Biochemist: The starting design is a nanobody against uS8, an archaeal protein of the small ribosomal subunit.

Target: MQFDPLSDAFVRIFNAEQAGHYEVTVSPASKLLGNMLSIMQVSGYVGEYQQVEDGRGGSFRVELIGAINRCGVIKPRHSVRRTDFDKWESRYLPAQDFGLLILTTNQGIMNHHDAKKERVGGRLLAYIF

Starting nanobody: QVQLVESGGGVVQTGDSLMLSCTVSGHTFRKRLVGWFRQTPRKQREFVAAIFPKRDPTVYGNSVKGRFTVSRDNAKNMVYLRMNSLKPEDTAVYFCAVEVTPGPTFSEESDFDYWGQGTQVTVSS

Computed backbone of the complex, before any changes:
Amino acid sequence: MQFDPLSDAFVRIFNAEQAGHYEVTVSPASKLLGNMLSIMQVSGYVGEYQQVEDGRGGSFRVELIGAINRCGVIKPRHSVRRTDFDKWESRYLPAQDFGLLILTTNQGIMNHHDAKKERVGGRLLAYIF
Amino acid sequence: QVQLVESGGGVVQTGDSLMLSCTVSGHTFRKRLVGWFRQTPRKQREFVAAIFPKRDPTVYGNSVKGRFTVSRDNAKNMVYLRMNSLKPEDTAVYFCAVEVTPGPTFSEESDFDYWGQGTQVTVSS
């Protein structure tokens, strides 16, 4: 069974946050992971992050600010129609308008609020709240 | 070890309000999900409400949403359940519980590791 690097990264972020650590390093530094970290940073769930060379595929060093209750990848990556977000919000998020679903769309990686605004669907990648 | 003690139960009439309290002892309370469940004699425990530690988001079971409010006081290590517009169907033993090992779900009985002994709420018609 192949490892899922995105899942591993989110587990490491969550575990470090729960342990009260101020930072965590996750690898490999994929474009996908970088885009997701950008969304999490803009929404106030993590602090600064930077790519660090580790002699392999690079890593991200991510500042933790104590803002995360839960985060994780969504499996399977459910298809979500542009009119169907309320169902998935109820499943993964604790309250209306608290937390983010992160998804891939034909217009890039975005949170579900932006996907609603752009009137696009996609496939769910992760949740955070 | 974590111990939880519920209080505030009693007999009330339909339409009344009641507030339950849960005192949580132990060193992990402030960083943990705390929930309320209820049970009648012939049914499994039903999720009622829960409150998360970071910025206190709350989640409610469908049968109580809009009528019940969960809150916490970290200085006193207490969680409260305010129950408004009570119905005979709300009659149950109410338990508070705390999660130690977080997972993807947060409203299942199996998500919670330590439980109180329960307090009886009886709503007369």

How does it sit?

Structural biologist: It uses CDR2 and CDR3. Numbering each chain sequentially, the binder's Phe52 lies against the target's Asn69, Arg70, Pro94 and Phe129. Binder Lys54 and Glu99 form salt bridges with target Glu17 and Arg70, respectively, while binder Arg55 and Pro57 rest on target Phe98. Every structure and effect here is computed, and none has been confirmed by experiment.

Biochemist: Substitutions are all in the binder, each judged against the incumbent, the best design so far. What does L33P do in CDR1?

Structural biologist: Leu33 only grazes the target's Arg70. Proline is expected to make no real difference, so the incumbent stays. It grazes Arg70 too, and may be an adequate nonpolar stand-in.

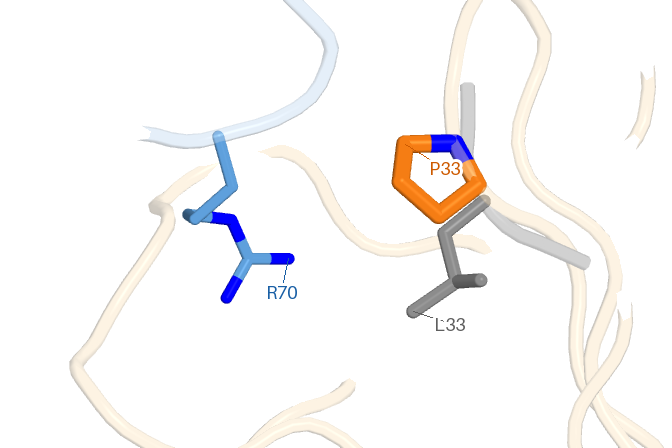
L33P near target Arg70, with the old side chain gray, the new one orange and target residues blue. Each close-up shows one of several predicted models, with close polar atoms joined by dashes; the text counts only contacts that most of the models share.

Biochemist: And F52L, in CDR2?

Structural biologist: Phe52 touches target Asn69, Arg70, Pro94 and Phe129. The substitution is computed to be unfavorable and is dropped. Leucine loses Arg70, perhaps because it lacks a flat ring to lay against the arginine.

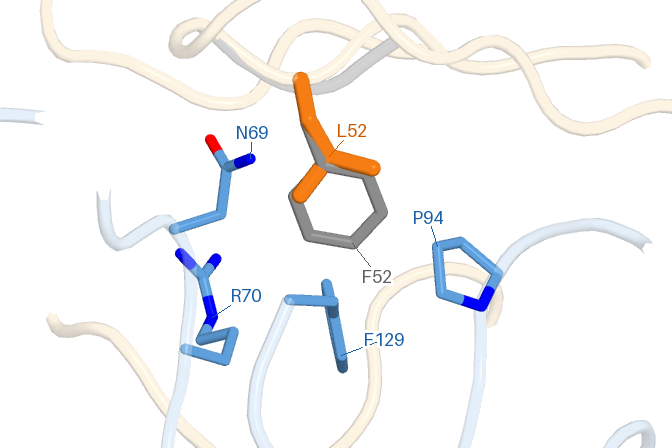
F52L with target Asn69, Arg70, Pro94 and Phe129.

Biochemist: What about T58V, in the same loop?

Structural biologist: Thr58 just brushes target Pro94. Valine is expected to help, and this candidate becomes the incumbent. It brushes both Pro94 and Ala95. Trading a hydroxyl for a methyl may suit those nonpolar neighbors, though such faint contacts explain little.

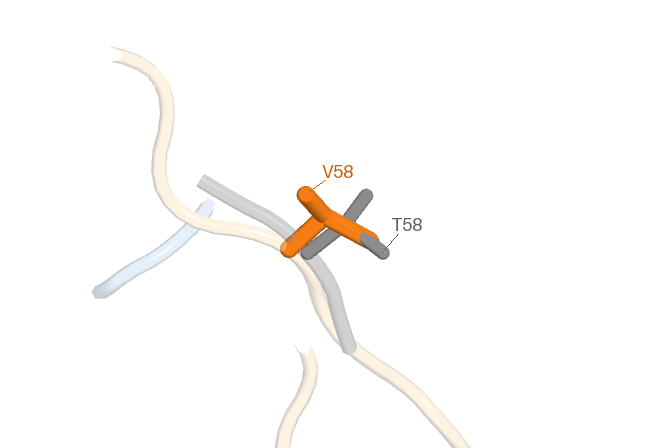
T58V, with no target residue close enough to draw.

Biochemist: Suppose that position then takes V58R.

Structural biologist: Val58 has only its light contact with target Pro94 and Ala95. Arginine there is expected to hurt, so valine stays. The contacts are unchanged; I infer that a long, charged side chain fits this spot less well than a compact nonpolar one.

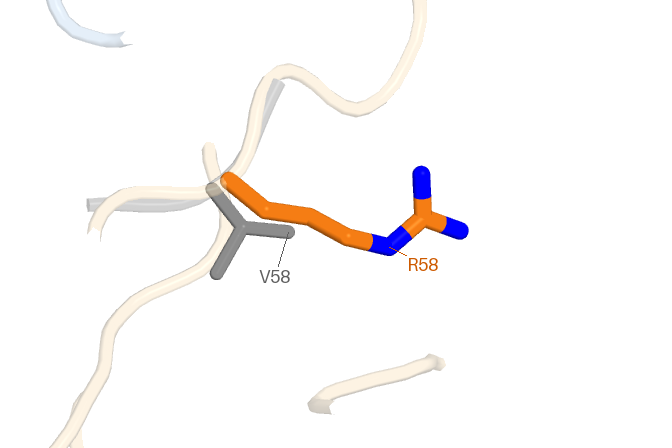
V58R, with no target residue near enough to show.

Biochemist: How does R55E fare in CDR2?

Structural biologist: Arg55 leans on target Phe98. Reversing its charge is computed to be strongly unfavorable, and the candidate is set aside. It cannot be placed reliably on the target. An aromatic face generally suits a cation better than a carboxylate, which may contribute.

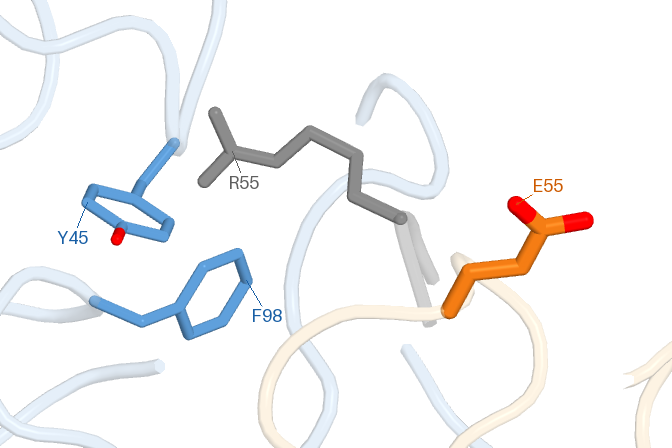
R55E laid onto the earlier design's pose, with target Tyr45 and Phe98.

Biochemist: And P57N, two residues along?

Structural biologist: In the incumbent, Pro57 sits against target Pro94 and Phe98. This substitution is expected to hurt badly and is not kept. Asparagine retains only Phe98, and other contacts shift: binder Lys54 moves a hydrogen bond from the backbone of target Gly66 to that of Ile68, and binder Arg55 leaves Phe98 for Tyr45. Proline probably both shapes the loop and supplies a nonpolar surface.

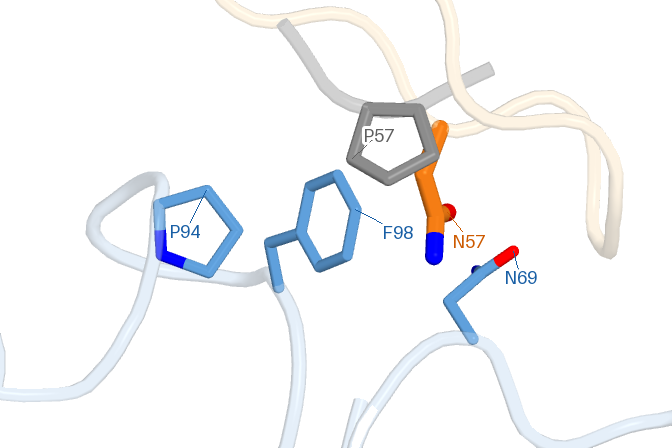
P57N with target Asn69, Pro94 and Phe98.

Biochemist: What happens in CDR3 with F106W?

Structural biologist: Phe106 contacts target Phe129 in this model. Tryptophan is computed to be about neutral, leaving the incumbent in place. It keeps Phe129 and also reaches Arg70, so the extra bulk seems to be tolerated without being useful.

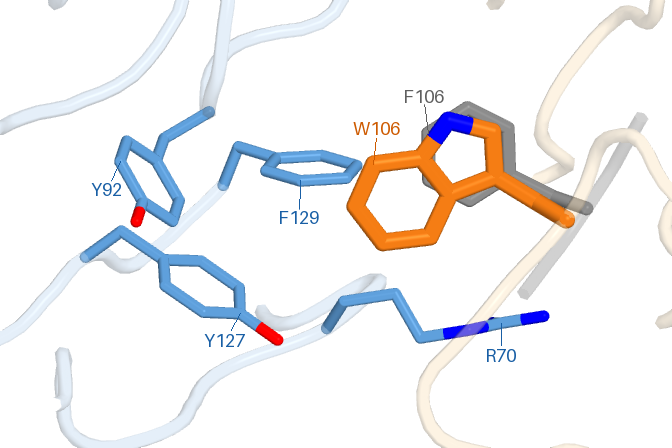
F106W with target Arg70, Tyr92, Tyr127 and Phe129.

Biochemist: Back in CDR2, what about R55D?

Structural biologist: The arginine being replaced rests on target Phe98. Aspartate is expected to hurt, so Arg55 remains. The new residue still touches Phe98, but with both acids faring poorly, charge looks like the problem.

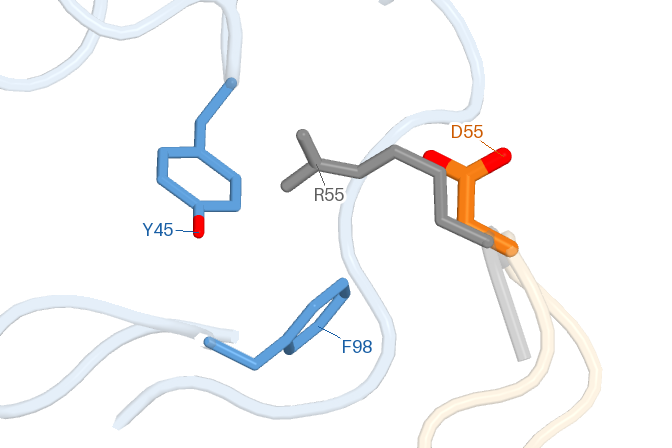
R55D with target Tyr45 and Phe98.

Biochemist: And R55K?

Structural biologist: Again the starting point is arginine against target Phe98. Lysine is expected neither to help nor to hurt, and the incumbent stands. It preserves that contact, suggesting that a long, positive side chain matters more than arginine's particular tip.

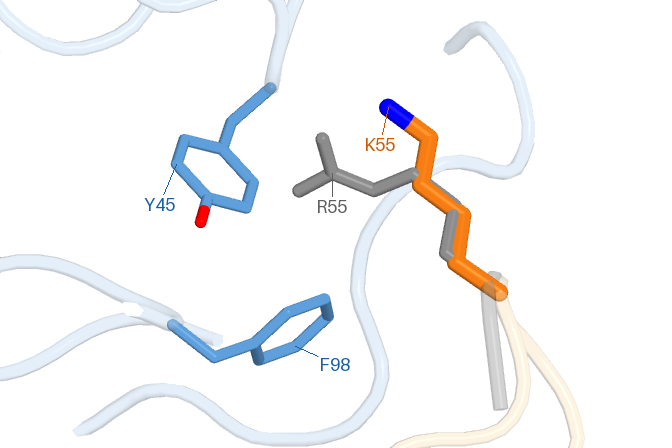
R55K with target Tyr45 and Phe98.

Biochemist: What does F52Y do?

Structural biologist: Phe52 still meets target Asn69, Arg70, Pro94 and Phe129. Adding the hydroxyl is computed to be favorable, so Tyr52 joins Val58 in the incumbent. Tyrosine keeps all those partners but Pro94, and the gains appear in CDR3. Binder Pro104 now touches target Phe14 and makes a backbone hydrogen bond to Tyr127, while the backbone of binder Thr105 bonds to Arg70. The hydroxyl shows no hydrogen bond to the target, so it may act indirectly by settling CDR3.

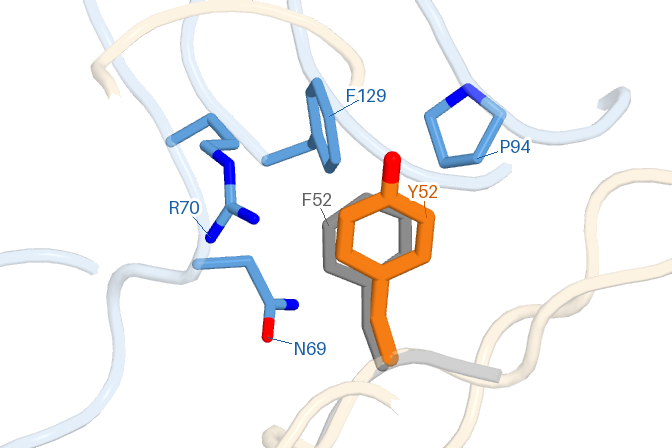
F52Y with target Asn69, Arg70, Pro94 and Phe129.

Biochemist: How about L33F on that background?

Structural biologist: Leu33 remains at the fringe of target Arg70. Phenylalanine is expected to hurt severely and is discarded. No dependable pose emerges. The ring may crowd the binder's own loops, since so slight a target contact hardly accounts for the effect.

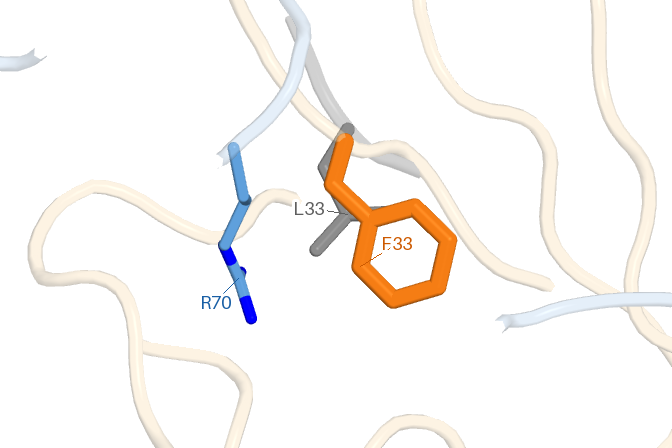
L33F near target Arg70.

Biochemist: And Y52V?

Structural biologist: Tyr52 lies against target Asn69, Arg70 and Phe129. The computed effect is strongly unfavorable, so tyrosine stays. With valine, the nanobody's placement becomes uncertain. Together with the leucine result, that suggests the site needs an aromatic ring's reach and flat face.

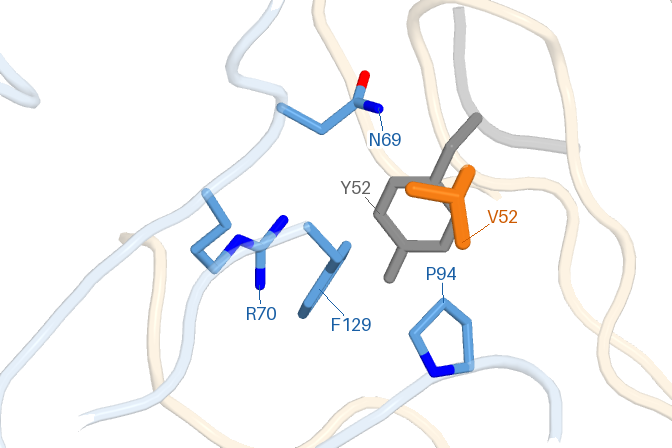
Y52V with target Asn69, Arg70, Pro94 and Phe129.

Biochemist: What of S107Y, in CDR3?

Structural biologist: Ser107 hydrogen-bonds to target Arg70 in the incumbent. A tyrosine is expected to hurt and is not adopted. It finds no consistent partner on the target. Binder Tyr52 regains Pro94, but binder Arg55, Gly103 and Pro104 lose links to target Tyr45, Arg70 and Phe14, respectively. A small polar residue probably fits beside Arg70 where a large ring cannot.

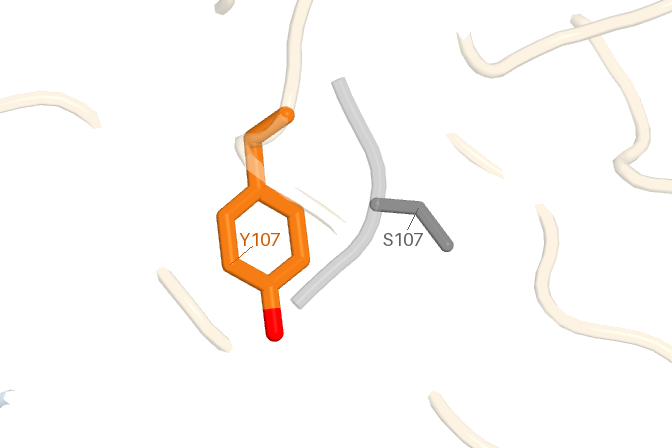
S107Y with the old binder laid onto the new pose, and no target residue close enough to draw.

Biochemist: And next door, F106L?

Structural biologist: Phe106 now nestles against target Tyr92, Leu93, Pro94 and Phe129. Leucine is computed to be favorable and enters the incumbent. It keeps the same partners, and binder Tyr52 picks up Pro94. Since tryptophan brought no gain earlier, a smaller hydrophobic group may let the loops seat more snugly.

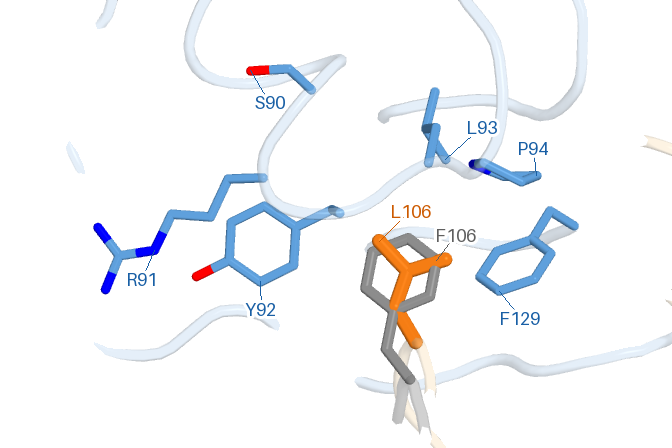
F106L with target Ser90, Arg91, Tyr92, Leu93, Pro94 and Phe129.

Biochemist: What does L33S do?

Structural biologist: Leu33 still only skims target Arg70. Serine is computed to be highly unfavorable, so leucine is retained. Serine skims Arg70 as well, but binder Pro104 and Thr105 lose the contacts that arrived with Tyr52. With proline tolerated earlier and phenylalanine not, I infer that a medium-sized nonpolar residue here supports CDR3.

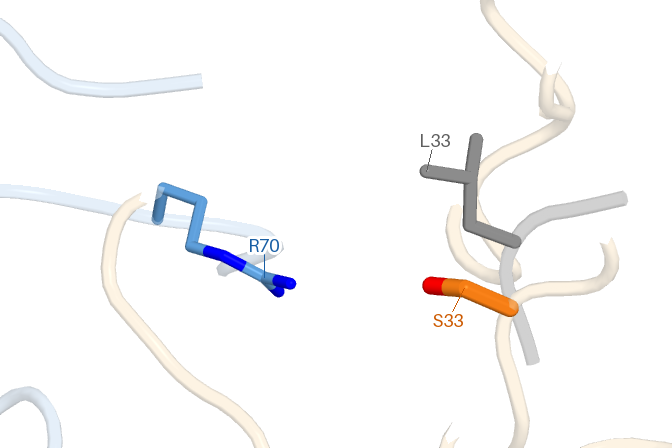
L33S near target Arg70.

Biochemist: And P57N on the present incumbent?

Structural biologist: Pro57 touches target Pro94 and Phe98, as before. Once more the substitution is expected to hurt greatly, and it is rejected. Asparagine holds only Phe98. Binder Tyr52 loses Arg70, and binder Lys54 and Arg55 lose their hydrogen bonds to Gly66 and Tyr45, though Arg55 gains Ala67. Disruption on two backgrounds suggests that proline organizes CDR2.

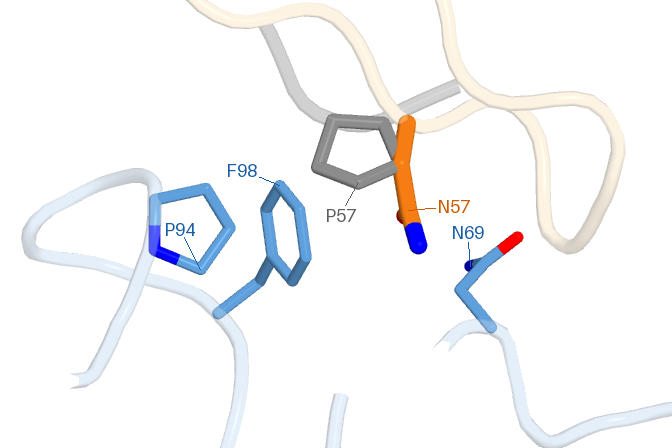
P57N with target Asn69, Pro94 and Phe98.

Biochemist: Which design comes out best overall?

Structural biologist: The one carrying T58V, F52Y and F106L. It is computed to be far more favorable than the start, and its interface is predicted with confidence.

Final nanobody: QVQLVESGGGVVQTGDSLMLSCTVSGHTFRKRLVGWFRQTPRKQREFVAAIYPKRDPVVYGNSVKGRFTVSRDNAKNMVYLRMNSLKPEDTAVYFCAVEVTPGPTLSEESDFDYWGQGTQVTVSS

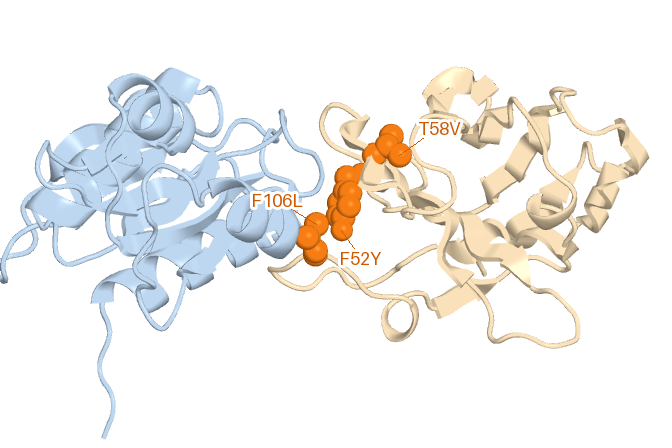
The final complex, target pale blue and binder pale orange, with side chains that differ from the start as orange spheres.

Biochemist: So what does this target want from a binder?

Structural biologist: The predictions favor surrounding the target's Arg70 while covering its hydrophobic patch at Pro94 and Phe129. An aromatic at binder position 52, preferably tyrosine, spans both, and leucine at 106 suits the patch. Binder Glu99, Ser107 and the backbones of Gly103 and Thr105 give Arg70 its polar partners. Binder Lys54 bonds to the target around Gly66 and Asn69, although neither it nor Glu99 is varied here.

Facing target Tyr45 and Phe98, the predictions favor a positive residue at 55 and proline at 57. At the margins they prefer valine at 58 and a medium-sized nonpolar residue at 33. They disfavor aliphatic replacements at 52, acids at 55, asparagine at 57, arginine at 58, a bulky ring at 107, and either phenylalanine or serine at 33.